# Mutations at the interface between a nanobody and PptA

The target is the phenylpyruvate tautomerase PptA: MPFITLQYTAAVDAAKAARLASEIADLACTVLRKDPRRTSVLLRPVDASHWFIAGQCLADTGRNAFRLEVTVTDESNTRADKQRFQREAFALLSGLFENLHPHSNVHVIDCRASAYGYGGISQEEHGYRATAPSAPDRT

The starting binder is a nanobody (VHH): QVQLVESGGGLVQAGDSLRLSCAASGRTDDILRMGWFRQAPGKERERVASIRLSVGSTDYADSVKGRFTISRDNAKRTLYLQMNTLKPEDTAVYYCAAKAFLGEWYWGQGTQVTVSS

Co-folded model of the target and the binder:
């Protein structure tokens, strides 16, 4: 299940937030072959006066930036998948945000299945439950 | 609701070209991808080509790579499929399709393409 965080300095209203979330989730799911019903997207606006690239504050340059992080289970995606995601995610967000700094970045974070999860259960255990036979728990 | 209307199908000879068009109308602001699918008699419907509307990135079935080109005209809300070097095995009903996030595909009525040898 991918967990997605997007940090950005551009102004985003509610309609654009919904569009960003659906575009990013759909892209991640199609390129990285994940389940959209299990995809989480957190949008985090960031103050441009608190973001420095090469020593320059974004507020002073008038440029926007983003940082996109997608956490996936390690060994579930190829190098080619990740390279495609790098290109397409940057292109997508360049079309949705104006005046992007070219150092806006995309991270595909490989995580061990035992080291993350949701609902109090590791991703490893979620995978086991999805493939386990549906049998009553009886003694 | 999205409505999709295909046109441009017909009977052609092997080696010919055809251009299919799909006019999209209705509520299209939540559509993320569009594509062309085809179904030959007795076979399952298969994806031929798709395009992500936001960035224009494309995907093609291996059987049509290098011969078919998907494109669109944003101003006219029209999707195209340029089919070059047609073969008898390309004979099928071609469907325009559109996808929103977490939704079912929207389908057009289909247009027949017949390629004689």
């Amino acid at each position: 299940m991918p967990f997605i965080t997007l940090q950005y300095t551009a102004a985003v209203d509610a309609a654009k937030a919904a569009r960003l979330a659906s575009e990013i989730a759909d892209l991640a799911c199609t390129v990285l072959r994940k389940d959209p019903r299990r995809t989480s997207v957190l949008l985090r606006p960031v103050d441009a006066s608190h973001w420095f690239i090469a020593g320059q504050c974004l507020a002073d340059t008038g440029r926007n930036a983003f940082r996109l992080e997608v956490t996936v289970t390690d060994e579930s995606n190829t190098r080619a998948d990740k390279q495609r995601f790098q290109r397409e995610a940057f292109a997508l967000l360049s079309g949705l945000f104006e005046n992007l700094h070219p150092h806006s970045n995309v991270h595909v974070i490989d995580c061990r299945a035992s080291a993350y999860g949701y609902g109090g259960i590791s991703q490893e255990e979620h995978g086991y439950r999805a493939t386990a036979p549906s049998a009553p728990d009886r003694t | 609701q999205v409505q999709l209307v295909e046109s441009g199908g017909g009977l052609v000879q092997a080696g010919d070209s055809l251009r299919l068009s799909c006019a999209a109308s209705g509520r299209t602001d939540d559509i993320l991808r569009m594509g062309w699918f085809r179904q030959a008699p007795g076979k399952e419907r298969e994806r031929v080509a798709s395009i992500r509307l936001s960035v224009g990135s494309t995907d093609y079935a291996d059987s049509v790579k290098g011969r078919f080109t998907i494109s669109r005209d944003n101003a006219k809300r029209t999707l195209y499929l340029q089919m070059n070097t047609l073969k008898p095995e390309d004979t099928a009903v071609y469907y325009c399709a559109a996808k929103a996030f977490l939704g079912e595909w929207y389908w057009g009525q289909g247009t027949q393409v017949t390629v004689s040898s």

Numbering is sequential along each chain, with no antibody scheme. All structures and outcomes are computed predictions, unverified by experiment.

The site spans two helical stretches of the target. One presents Arg19, Ser22, Glu23, Asp26, Leu27 and Thr30 to the binder's three variable loops, CDR1 to CDR3. The other presents charged Arg84 and Glu88 and nonpolar Ala91 and Leu92 to CDR2.

## 1. D30N/V55T

Following D30N/V55T, the candidate is predicted to bind about as tightly as the starting design. In CDR1, Asp30 grazes target Arg19, whereas asparagine makes no lasting contact. In CDR2, threonine rests against target Ala91 and Leu92, as the similarly shaped valine does. Neither mutation is kept.

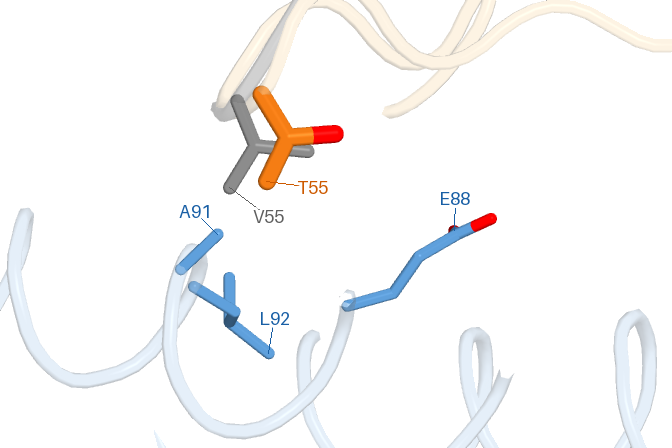
V55T, with the old side chain in gray, the new in orange, and target Glu88, Ala91 and Leu92 in blue. Only one of the repeated predictions is pictured each time, with dashes for its possible hydrogen bonds; only those that persist from model to model count as bonds in the text.

## 2. R52L/S54V/W105Y

R52L/S54V/W105Y seems to diminish predicted affinity greatly. Beforehand, CDR2 Arg52 forms a salt bridge with target Asp26, lies against Leu27 and hydrogen-bonds to Thr30. Binder Ser54 hydrogen-bonds to target Glu23, while CDR3 Trp105 has no stable contact. Leucine and valine side chains cannot make these polar bonds, which may explain why the candidate cannot be placed reliably on the target. It is discarded.

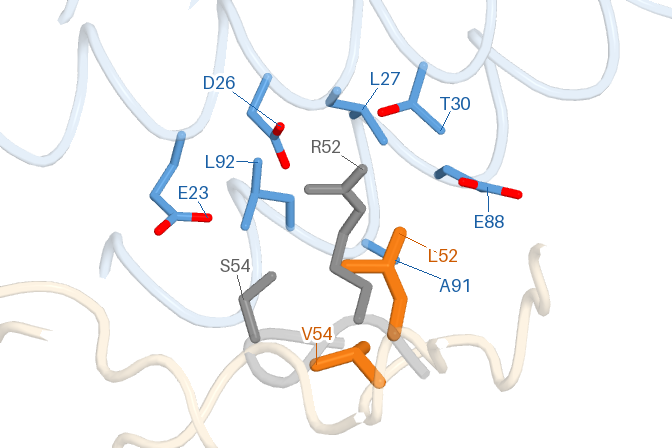
R52L/S54V near target Glu23, Asp26, Leu27 and Thr30.

## 3. L32I/V55I

L32I/V55I appears to improve modelled binding. In CDR1, Ile32 keeps leucine's contacts with target Glu23 and Asp26 but loses Ser22. In CDR2, Ile55 retains target Ala91 and Leu92 and also reaches Glu88. Its extra carbon plausibly covers this patch better, although neither mutation is tested alone. The candidate becomes the best design so far.

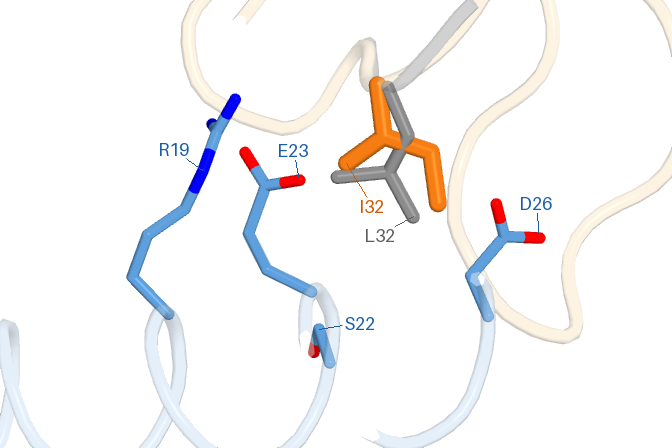
L32I beside target Arg19, Ser22, Glu23 and Asp26.

## 4. R33H/S57K

Following R33H/S57K, the binder is expected to bind far less tightly. In the best design so far, CDR1 Arg33 forms a salt bridge with target Asp26, and CDR2 Ser57 hydrogen-bonds to target Glu88. Histidine is shorter than arginine and mostly neutral, while lysine adds bulk and positive charge near target Arg84. Either could be responsible, but no dependable bound structure emerges. Both mutations are dropped.

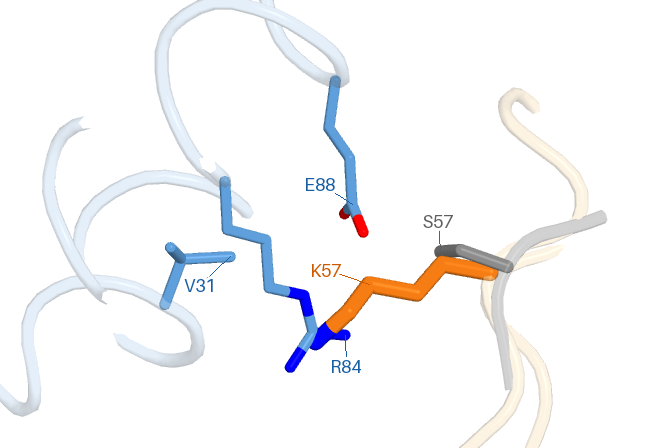
S57K, superimposed on the earlier design's pose, with target Val31, Arg84 and Glu88.

## 5. D30L/D59S

D30L/D59S seems to lower computed affinity sharply. Binder Asp30 only brushes target Arg19, but CDR2 Asp59 forms a salt bridge with target Arg84, which neutral serine cannot reproduce. That loss is a plausible cause, although an exposed leucine could also cost something. The candidate's placement is uncertain, and it is set aside.

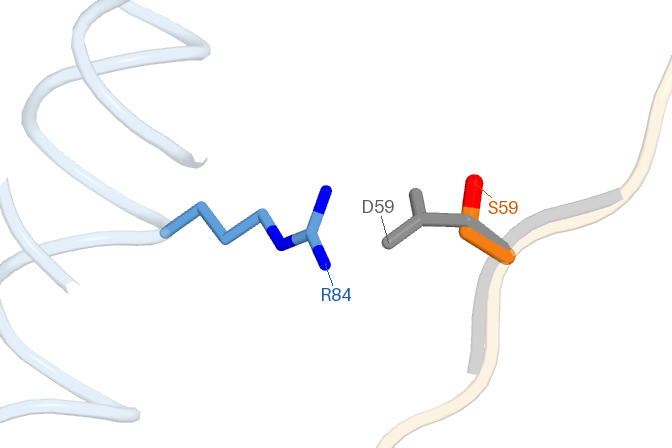
D59S, superimposed on the earlier design's pose, with target Arg84.

## 6. D29S/F101K

D29S/F101K appears to have little effect on predicted binding. Binder residue 29 keeps its backbone hydrogen bond to target Arg19. CDR3 Phe101 lies against target Ser22, Ala25, Asp26 and Pro36, whereas lysine contacts Arg19 and makes a backbone hydrogen bond to Ser22. Binder Lys99 also gains a salt bridge with target Asp26, and binder Leu102 leaves target Pro36. Gains and losses may cancel, and the mutations are not retained.

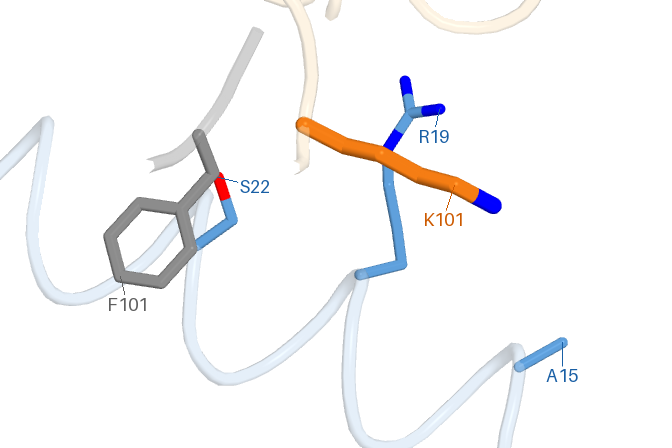
F101K, with the old binder superimposed on the new pose, near target Ala15, Arg19 and Ser22.

## 7. D30N/K99T/W105Y

Following D30N/K99T/W105Y, the binder is predicted to bind more tightly. Binder residue 30 loses its faint contact with target Arg19. In CDR3, residue 99 grazes target Asp26 both before and after, and residue 105 has no lasting contact in either form. Nearby, binder Phe101 exchanges target Ala25, Asp26 and Pro36 for Arg19, and binder Leu102 gains a backbone hydrogen bond to target Ser22. The mutated residues' own contacts do not explain the gain, which may come from a shift of CDR3. All three mutations are carried forward.

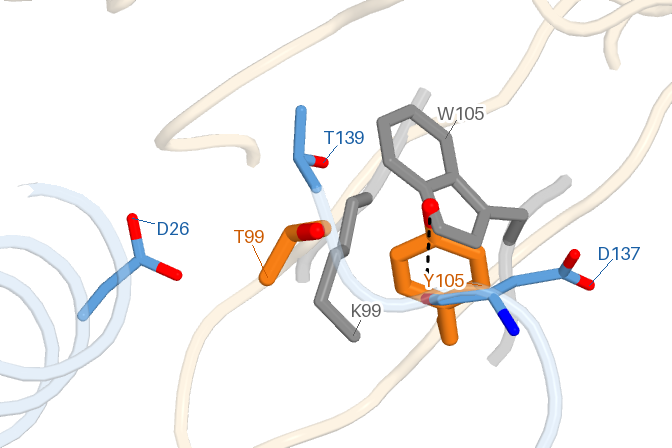
K99T/W105Y with target Asp26, Asp137 and Thr139.

## 8. R33S/L102F

R33S/L102F seems to reduce predicted affinity severely. Serine cannot replace the salt bridge from binder Arg33 to target Asp26 and is probably too short to lean on Thr30 as arginine does. Binder Leu102 makes a backbone hydrogen bond to target Ser22, which a bulkier ring might disturb. The new contacts cannot be assigned with confidence, and the candidate is discarded.

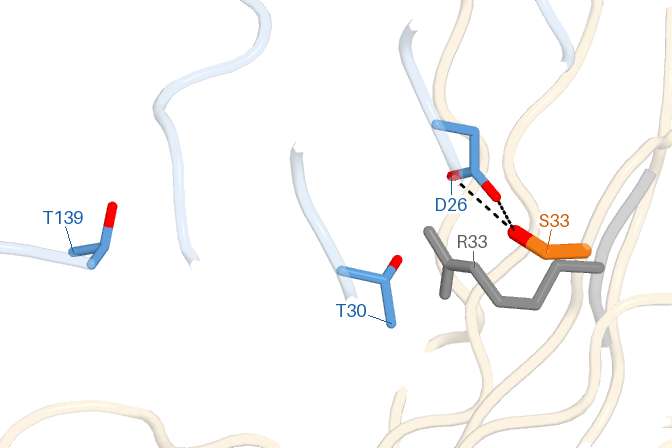
R33S with target Asp26, Thr30 and Thr139.

## 9. R52M/F101L

R52M/F101L appears to strengthen modelled binding. Binder Met52 gives up arginine's bonds to target Asp26 and Thr30 and settles against Glu23, Leu27 and Leu92, where a flexible nonpolar chain suits the leucines. Binder Arg33 may compensate, adding packing against target Asp26 and a hydrogen bond to Thr30. Binder Leu101 keeps phenylalanine's contact with target Arg19 but not Ser22, and binder Asp29 regains its backbone hydrogen bond to that arginine.

Arg52 is therefore replaceable here, so the loss in candidate 2 may reflect leucine's branched shape or the other sequence differences. This candidate becomes the best design so far.

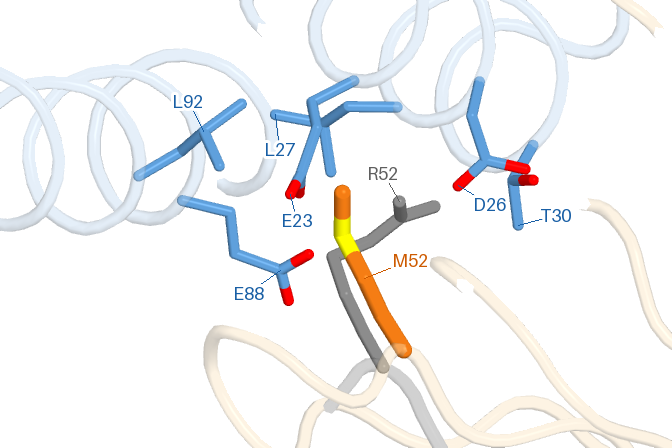
R52M among target Glu23, Asp26, Leu27, Thr30 and Leu92.

## 10. I32T/L101Q

Following I32T/L101Q, binding is expected to be far weaker. Binder Ile32 spans target Ser22, Glu23 and Asp26, while the smaller threonine reaches only Glu23. Binder Gln101 trades leucine's packing against target Arg19 for a glancing contact with Ser22, and binder Leu102 leaves target Ala18. Both polar replacements thin the packing along this helix, which probably explains the loss. Neither is kept.

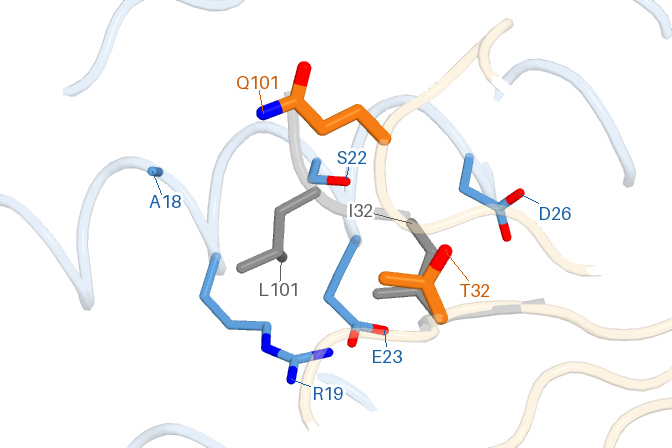
I32T/L101Q along target Ala18, Arg19, Ser22, Glu23 and Asp26.

## 11. N30G/I32F

N30G/I32F seems to diminish computed affinity greatly. Binder Phe32 touches target Ser22, Glu23 and Asp26, just as isoleucine does. Target Arg19 loses both its faint contact with binder residue 30 and its backbone hydrogen bond with binder Asp29. These changes explain the drop only partly; flexible glycine or the larger ring may unsettle CDR1. The candidate is dropped.

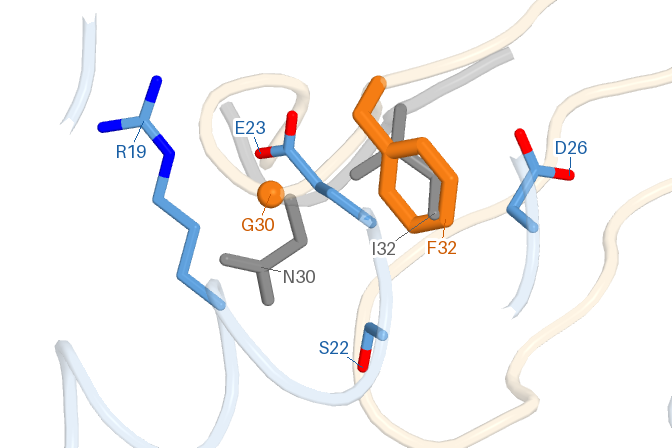
N30G/I32F beside target Arg19, Ser22, Glu23 and Asp26.

## 12. I32L/I55V/T99K

I32L/I55V/T99K, which restores three starting residues, appears to impair predicted binding. Binder Leu32 keeps target Ser22 and Glu23 but loses Asp26, and binder Val55 keeps target Ala91 and Leu92 but loses Glu88. Binder Lys99 turns a marginal contact with target Asp26 into a salt bridge, while binder Arg33 stops packing there. Among other shifts, binder Asp59 exchanges its salt bridge with target Arg84 for contact with Thr30. The new bridge apparently does not offset the losses, and the best design so far stands.

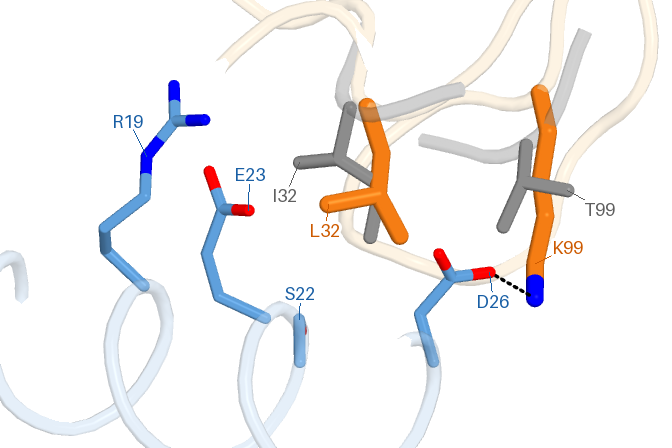
I32L/T99K near target Arg19, Ser22, Glu23 and Asp26.

## 13. R33T/T58V/L101N

Following R33T/T58V/L101N, the binder is predicted to bind much less tightly. Threonine lacks the reach and charge with which binder Arg33 engages target Asp26 and Thr30. Asparagine may also forfeit the packing of binder Leu101 against target Arg19, whereas CDR2 Thr58 has only a slight contact with target Arg84 to lose. No reliable bound structure is available to separate these effects, and the candidate is discarded.

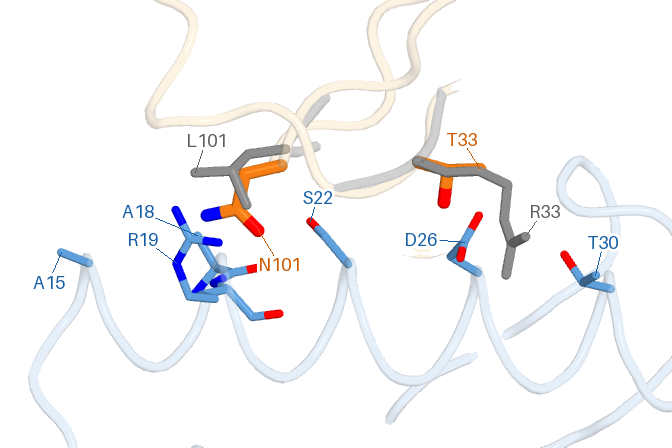
R33T/L101N, superimposed on the earlier design's pose, with target Arg19, Ser22, Asp26 and Thr30.

## 14. I55K/S57G

I55K/S57G seems to weaken modelled affinity drastically. Binder Ile55 covers target Glu88, Ala91 and Leu92; lysine could pair with the glutamate but would bring charge to the nonpolar pair. Glycine removes the hydroxyl of binder Ser57, a residue that hydrogen-bonds to target Arg84 and Glu88. Both mutations may loosen CDR2, although the candidate's position on the target is unresolved. Neither is retained.

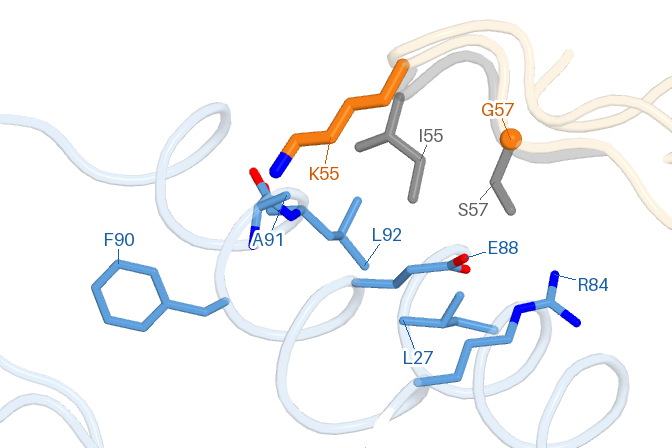
I55K/S57G, superimposed on the earlier design's pose, with target Arg84, Glu88, Ala91 and Leu92.

## 15. I32F/R33K/I55P

I32F/R33K/I55P appears to impair predicted binding severely. Phenylalanine adds bulk where binder Ile32 meets target Ser22, Glu23 and Asp26. Lysine keeps the charge of binder Arg33 but lacks the broad guanidinium group suited to bonding with both target Asp26 and Thr30. Proline may bend CDR2 where Ile55 covers target Glu88, Ala91 and Leu92. With no trustworthy placement, the cause remains open, and the candidate is set aside.

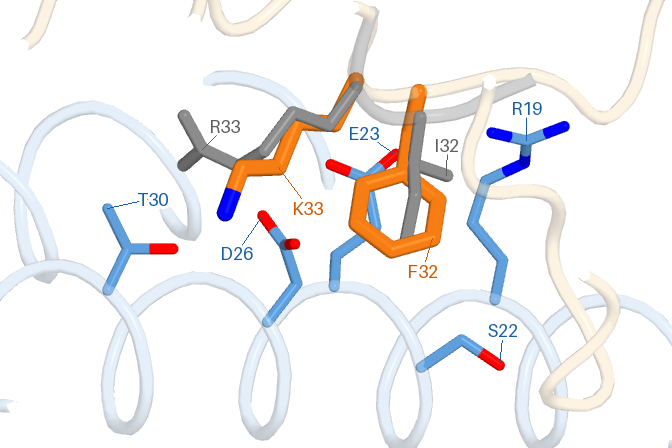
I32F/R33K, superimposed on the earlier design's pose, with target Ser22, Glu23, Asp26 and Thr30.

## The best design and what the target favors

Candidate 9 is the best overall. It carries D30N/L32I/R52M/V55I/K99T/F101L/W105Y, has a confidently modelled interface, and is predicted to bind far better than the starting design.

Its sequence is: QVQLVESGGGLVQAGDSLRLSCAASGRTDNIIRMGWFRQAPGKERERVASIMLSIGSTDYADSVKGRFTISRDNAKRTLYLQMNTLKPEDTAVYYCAATALLGEYYWGQGTQVTVSS

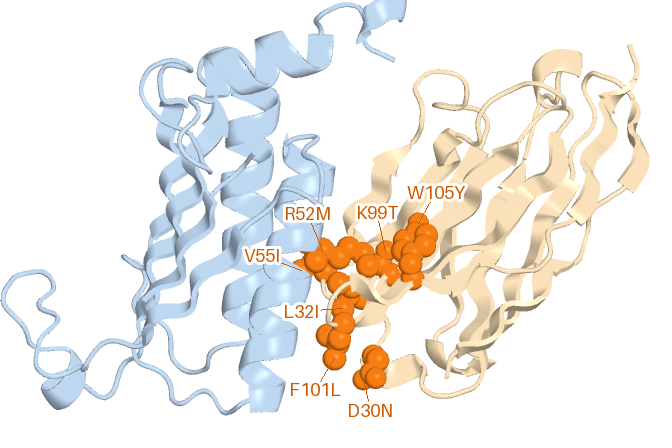
The final complex, with the target in pale blue, the binder in pale orange and side chains that differ from the start as orange spheres.

The predictions favor arginine at binder position 33, facing target Asp26 and Thr30; every candidate that replaces it fares far worse. They also favor medium-sized nonpolar side chains on the binder: Ile32 across target Ser22, Glu23 and Asp26, Met52 against target Leu27 and Leu92, Ile55 over target Ala91 and Leu92, and Leu101 and Leu102 beside target Arg19 and Ala18.

Polar contacts complete the interface. Binder Ser54 bonds to target Glu23, Ser57 to target Arg84 and Glu88, and Asp59 to target Arg84. Binder position 29 makes a backbone hydrogen bond to target Arg19 and appears to tolerate serine.

Because mutations always come in groups, each single-position preference is an inference. With that limit, the predictions argue against polar or aromatic residues at binder position 32, lysine or proline at 55, and removing the hydroxyls at 54 and 57 or the negative charge at 59. They favor close packing around Arg33 over additional salt bridges to target Asp26.